The target is a DUF1905 domain-containing protein from Actinomycetes.

Target sequence: MDSVHFDAPLELLPWGRNTYTVLYLDDLLEDAVAAAGTRRIEGTIEGVEVNLGVNRADVTPRPFCYVGAALQRRLRATAGDVVTCRLRPADPDHVPLADDVRAALEEAGRLSAFQRRRPAQRRQDLQPIEDAARDATRRSRIEALVRSLAPTDRAP

Starting minibinder sequence: MEIVDPKWRAVARMRRASSGRMEGDADLTLEEVLTDEEIMEALAAVIIEIRGLRRIVLKLPEGQELSPEFRDLLTRFAAYNGVRLEFERAR

The predicted pose of the binder on its target:
Amino acid sequence: MDSVHFDAPLELLPWGRNTYTVLYLDDLLEDAVAAAGTRRIEGTIEGVEVNLGVNRADVTPRPFCYVGAALQRRLRATAGDVVTCRLRPADPDHVPLADDVRAALEEAGRLSAFQRRRPAQRRQDLQPIEDAARDATRRSRIEALVRSLAPTDRAP
Amino acid sequence: MEIVDPKWRAVARMRRASSGRMEGDADLTLEEVLTDEEIMEALAAVIIEIRGLRRIVLKLPEGQELSPEFRDLLTRFAAYNGVRLEFERAR
Repeated sequence: MDSVHFDAPLELLPWGRNTYTVLYLDDLLEDAVAAAGTRRIEGTIEGVEVNLGVNRADVTPRPFCYVGAALQRRLRATAGDVVTCRLRPADPDHVPLADDVRAALEEAGRLSAFQRRRPAQRRQDLQPIEDAARDATRRSRIEALVRSLAPTDRAP
Repeated sequence: MEIVDPKWRAVARMRRASSGRMEGDADLTLEEVLTDEEIMEALAAVIIEIRGLRRIVLKLPEGQELSPEFRDLLTRFAAYNGVRLEFERAR
């Protein structure tokens, strides 16, 4: 399915004593998500590749995605800013793997072990790596992921 | 079925219902004291990632306190998404 293209502001959602920064779904995107029967979307926001979970809550009638501090840094945008989105329903089983993470897993012989993890676990594993603000932190977190996996080869 | 994070772990027990859909329960264990935002994000992630959950037991570590208002907010959020939320303290 082709992406829905829209501009929307990042908005504040007061909820209890907390305030969250969110992106509400465009009506066409919401319809596409419902038709696909998924709760994940993917594509770009401000040219940044994203894969986000779609949340629903009684505090608002509109489905939304959290746009936390790490994502705001990647987007170079905060609440009140209008962002350009090209988003579509995502296959929940598709978990993109950045080239540097793939290479590190391959060099350690652990790519197959990683790929045997369920998609949900793979997304959770990758989130801290994607959230890293600095290259050194990103590299350290990639190394931690590699250490968490058993090698895929069978030693004689 | 598990989802493991450095700060929490979700373990789900799923079975196929008569309708053909997967249904089940999960334990969501916090491995350390978390902020309200971190707890909400963990709960949301579990609900989105594991379709068909009917019940989640949130297991709180020693030292974790939740205000009554935040407990109610979590419970309402889960219920809006079709999930009964229960709370337990770790022993």

All structures, and every gain, loss or lack of change described here, are computed rather than measured.

## Variant 1: Asn81Phe

Asn81Phe, in the binder's second helix, is computed to be strongly unfavorable relative to the starting design. Asn81 hydrogen-bonds to target Arg39 and to the backbone of target Arg56, whereas the variant cannot be placed reliably on the target. A bulky ring that can form neither bond probably suits this polar site poorly.

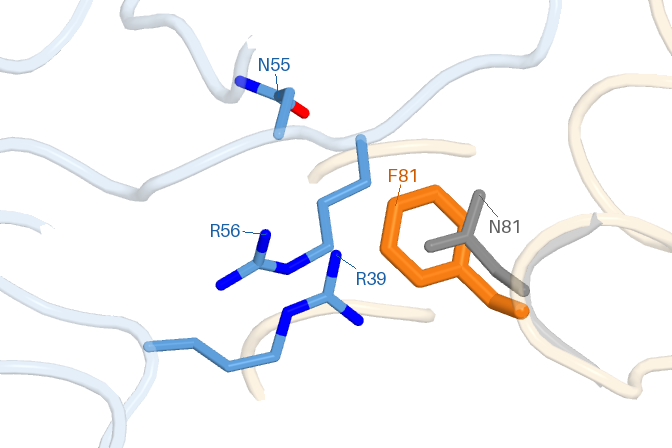
Asn81Phe is overlaid on the earlier design's pose, with the old side chain in gray, the new one in orange, and target Arg39, Asn55 and Arg56 in blue. Only one of the repeated predictions is pictured each time, with dashes for its possible hydrogen bonds; the text follows the consensus of the predictions, so the two can differ.

## Variant 2: Phe77Ile

One turn earlier in the same helix, Phe77Ile underperforms in silico by a wide margin. Phe77 rests against target Trp15 and Ala57, and with isoleucine no dependable binding geometry emerges. Both residues are hydrophobic, which suggests that the reach and flat face of the ring matter.

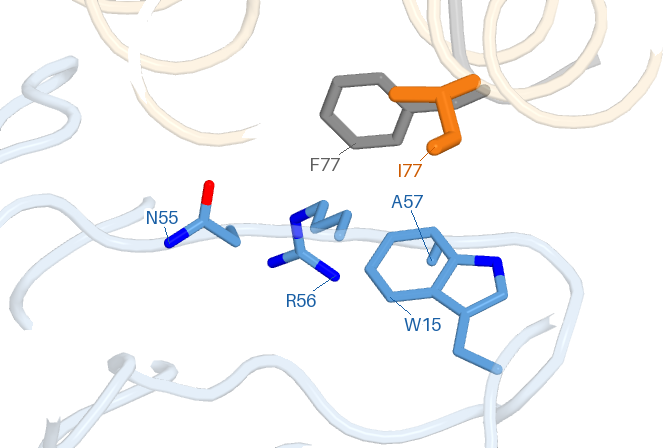
Phe77Ile is shown with target Trp15, Asn55, Arg56 and Ala57.

## Variant 3: Val4Ala

Val4Ala, in the binder's first strand, is computed to be neutral and is not kept. Either residue hydrogen-bonds to target Gln121 through its own backbone, which likely explains why the side chain can be shortened.

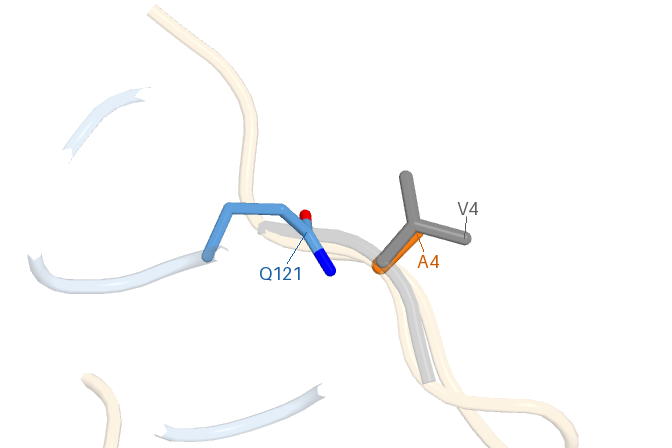
Val4Ala is shown beside target Gln121.

## Variant 4: Tyr80Phe

The second-helix edit Tyr80Phe leaves predicted stability about unchanged, and the starting design is retained. Both rings lie against target Arg56, Ala57 and Asp58, so the tyrosine hydroxyl appears to add little.

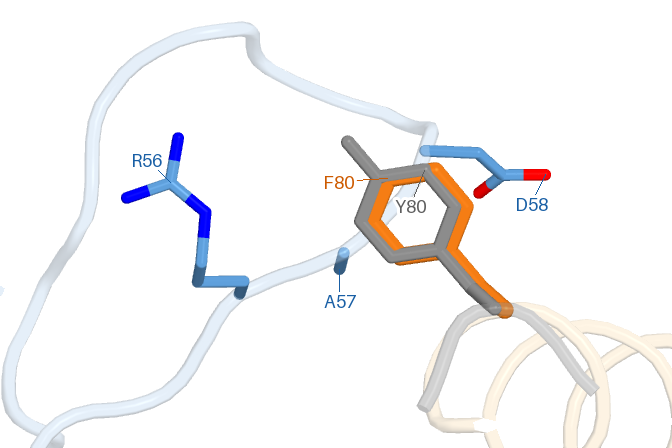
Tyr80Phe is shown with target Arg56, Ala57 and Asp58.

## Variant 5: Leu73Glu

Leu73Glu, also in the second helix, is predicted to stabilize the complex. This variant becomes the working design, the best so far and the base for further edits. Glutamate keeps leucine's contact with target Trp15. Elsewhere, binder Pro6 meets target Pro128 and binder Asp36 hydrogen-bonds to target Asn18, while bonds from binder Asp5 to target Gln124 and from binder Arg51 to the target Gly37 backbone disappear. A polar tip may suit the loop following Trp15, but these mixed changes do not establish a cause.

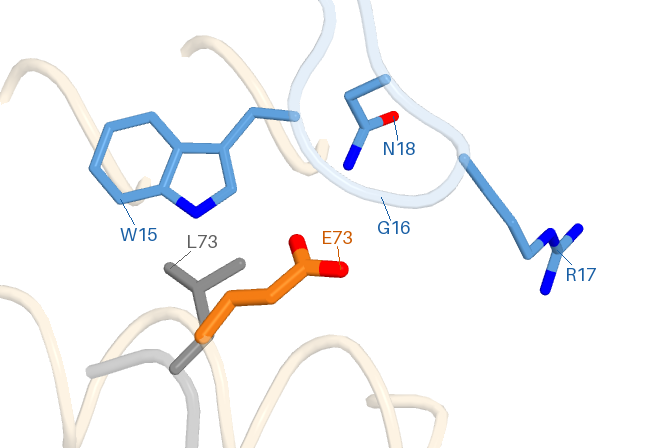
Leu73Glu is shown with target Trp15, Gly16, Arg17 and Asn18.

## Variant 6: Ile48Lys

Ile48Lys, in the binder's first helix, is far inferior to the working design by the score. Ile48 sits against target Arg39 and Gly53, and the lysine variant has no trustworthy placement. The likely cost is exchanging compact hydrophobic packing for a positive charge beside target Arg39 and Arg40.

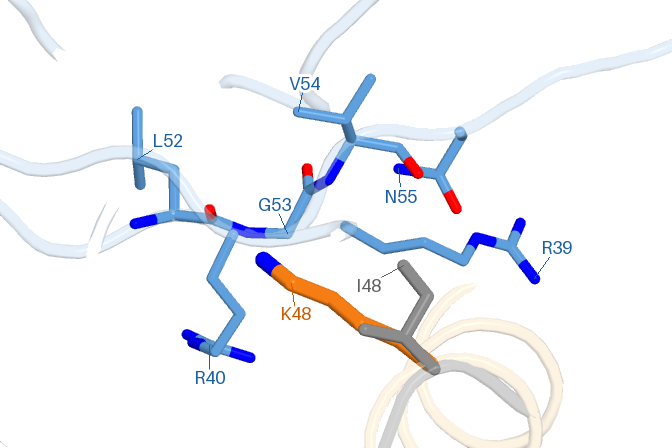
Ile48Lys is overlaid on the earlier design's pose near target Arg39, Arg40, Gly53 and Val54.

## Variant 7: Asp5Ser

The first-strand variant Asp5Ser outperforms the working design in silico, and the edit is carried forward with Leu73Glu. Asp5 only grazes target Gln124 at this stage, while serine settles against it. A smaller, uncharged side chain may approach this target helix more easily because it costs less to separate from water.

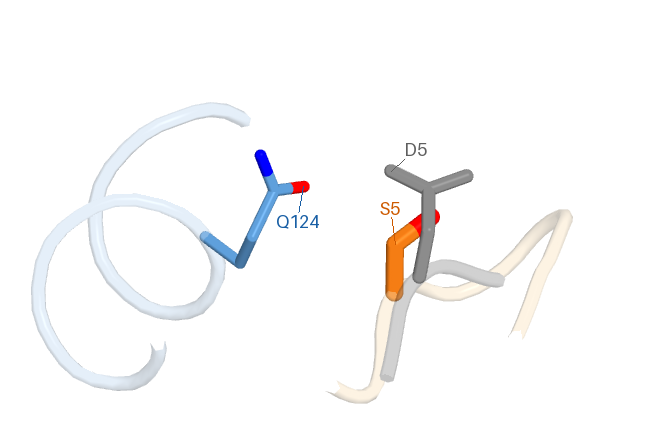
Asp5Ser is shown beside target Gln124.

## Variant 8: Glu73Phe

Glu73Phe is predicted to destabilize the complex severely. In the current working design, Glu73 touches target Trp15 and hydrogen-bonds to target Asn18 and the Arg17 backbone. Phenylalanine contacts target Trp15 and Gly16 but makes neither bond. Binder Asp36 also loses target Asn18, and binder Glu37 trades contact with target Tyr20 for a hydrogen bond to Tyr66. Aromatic packing apparently cannot replace the polar network along this loop.

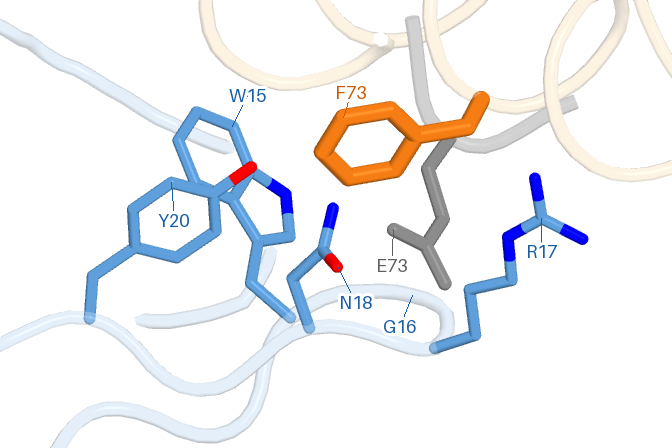
Glu73Phe is shown with target Trp15, Gly16, Arg17, Asn18 and Tyr20.

## Variant 9: Val4Thr

Val4Thr is about level with the working design by the score, so valine stays. Threonine preserves the backbone hydrogen bond to target Gln121 and adds one from its side chain. The added bond may merely replace one with water, consistent with the indifference of this position to alanine.

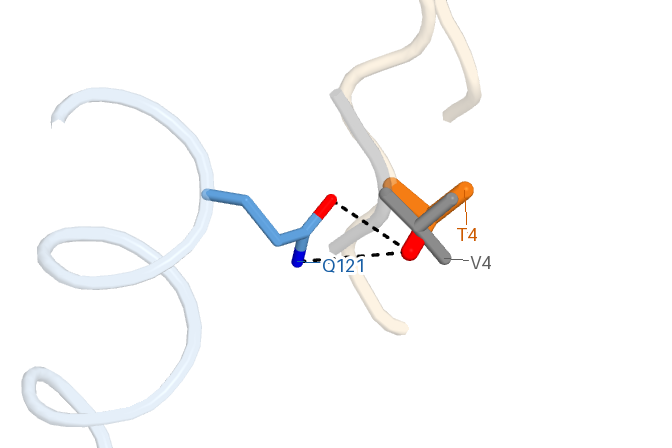
Val4Thr is shown beside target Gln121.

## Variant 10: Glu49Trp

In the first helix, Glu49Trp is computed to be unfavorable. Glu49 forms salt bridges with target Arg40 and Arg123 and touches Ala120. Tryptophan lies against both arginines but cannot balance their charge, a plausible reason for the decline. The binder's first strand also loses contacts, with Met1, Ile3 and Val4 parting from target Arg118, Ala120 and Gln121, respectively, although binder Ile48 gains target Asn55.

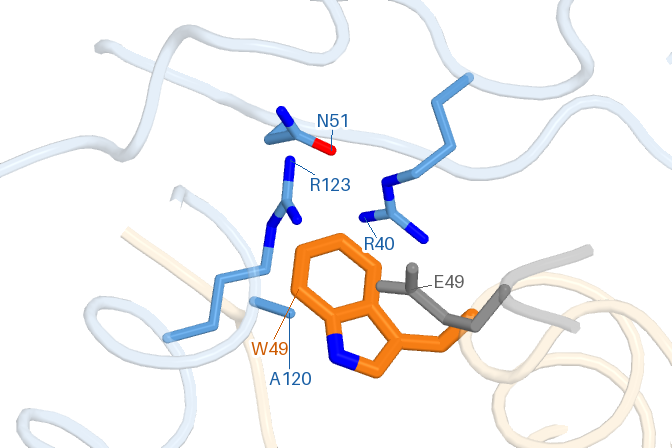
Glu49Trp is shown with target Arg40, Asn51, Ala120 and Arg123.

## Variant 11: Tyr80Ile

Tyr80Ile underperforms in silico. Isoleucine still reaches target Ala57 and Asp58 but gives up tyrosine's contact with Arg56. Since phenylalanine keeps that contact and is tolerated, the useful feature seems to be a ring broad enough to span this loop segment.

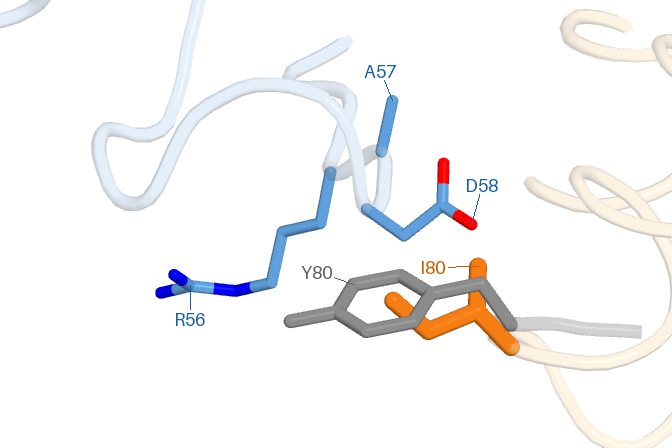
Tyr80Ile is shown with target Arg56, Ala57 and Asp58.

## Variant 12: Ile48His

Ile48His is computed to be highly unfavorable. Histidine retains the contacts with target Arg39 and Gly53, touches Val54 and hydrogen-bonds to its backbone. The backbones of binder residues 47 and 48 also bond to Arg39. However, that arginine loses its hydrogen bond to binder Asn81 and now lies near the like charge of binder Arg51. As with lysine, a polar residue here may upset the surroundings of Arg39, at a cost that extra contacts do not repay.

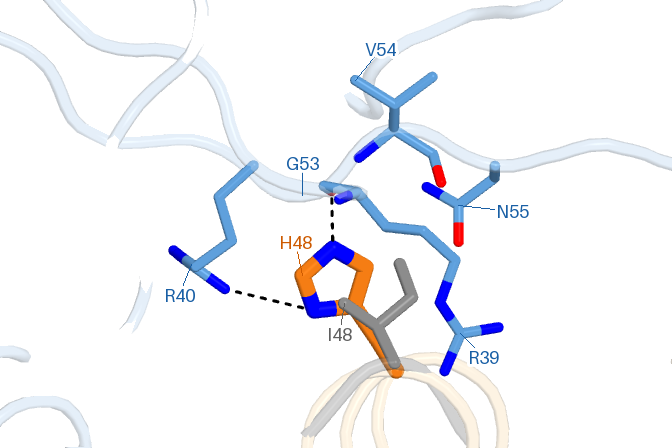
Ile48His is shown with target Arg39, Arg40, Gly53, Val54 and Asn55.

## Variant 13: Glu73Gln

With Glu73Gln, computed stability is essentially the same, and glutamate is retained. Glutamine stays against target Trp15, adds contact with Tyr20, and hydrogen-bonds to Tyr20 and the Trp15 backbone in place of Arg17 and Asn18. Binder Glu69 takes over the Arg17 backbone bond and touches target Gly16. Set beside leucine and phenylalanine, this result suggests that position 73 benefits from polarity without needing a charge.

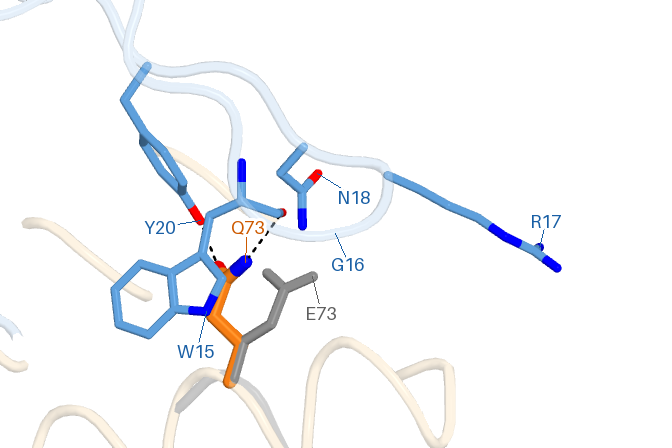
Glu73Gln is shown with target Trp15, Gly16, Arg17, Asn18 and Tyr20.

## Variant 14: Ala44Met

Ala44Met, in the first helix, is superior by the score and joins the working design. Alanine reaches only target Tyr66, whereas methionine extends across Asn55, Phe64 and Tyr66. Binder Glu37 also gains packing and a hydrogen bond with Tyr66. The long, flexible side chain probably fills space over the target's aromatic strand surface that alanine leaves empty.

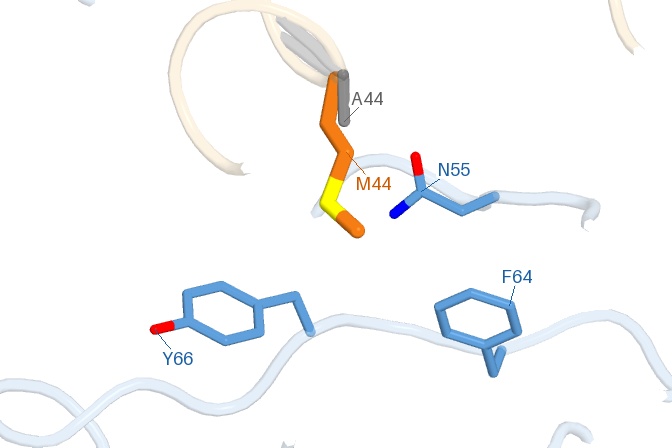
Ala44Met is shown with target Asn55, Phe64 and Tyr66.

## Variant 15: Glu49Trp with Met44 in place

Applied to the updated working design, Glu49Trp is predicted to destabilize the complex. This time tryptophan contacts target Ala120 as well as Arg40 and Arg123, and the first-strand contacts survive, though binder Glu73 loses its bond to the target Arg17 backbone. The salt bridges vanish in both backgrounds, making their loss the most likely shared cause.

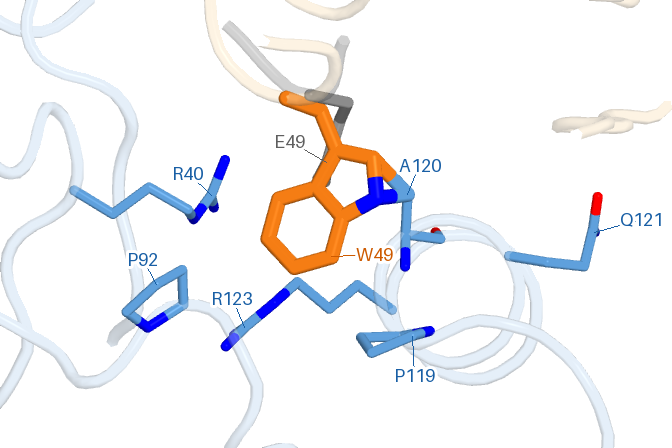
Glu49Trp is shown with target residues including Arg40, Ala120, Gln121 and Arg123.

## Final design

The best design overall combines Asp5Ser, Ala44Met and Leu73Glu, and it greatly outperforms the starting design in silico.

Final sequence: MEIVSPKWRAVARMRRASSGRMEGDADLTLEEVLTDEEIMEALMAVIIEIRGLRRIVLKLPEGQELSPEFRDELTRFAAYNGVRLEFERAR

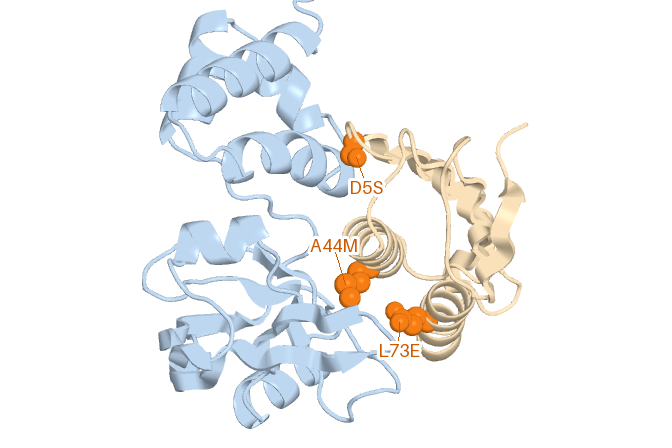
The whole final complex is shown with the target in pale blue, the binder in pale orange, and the side chains that differ from the start as orange spheres.

## What the target wants from a binder

In the binder's first helix, the predictions favor a long hydrophobic side chain at position 44 over target Phe64 and Tyr66, a compact hydrophobic one at 48 beside target Arg39 and Gly53, and an acidic one at 49 to pair with target Arg40 and Arg123.

In the second helix, they favor glutamate or glutamine at 73 to hydrogen-bond near target Trp15, an aromatic ring at 77 against target Trp15 and Ala57, another at 80 along target Arg56 to Asp58, and asparagine at 81 to bond to the target Arg56 backbone. In the first strand, position 4 tolerates valine, alanine or threonine, and serine is preferred to aspartate at 5.

The largest predicted penalties come from lysine or histidine at binder position 48, phenylalanine at 73 or 81, and isoleucine at 77. The predictions also argue against giving up the salt bridges at 49 or the ring at 80, even when the replacement still touches the target.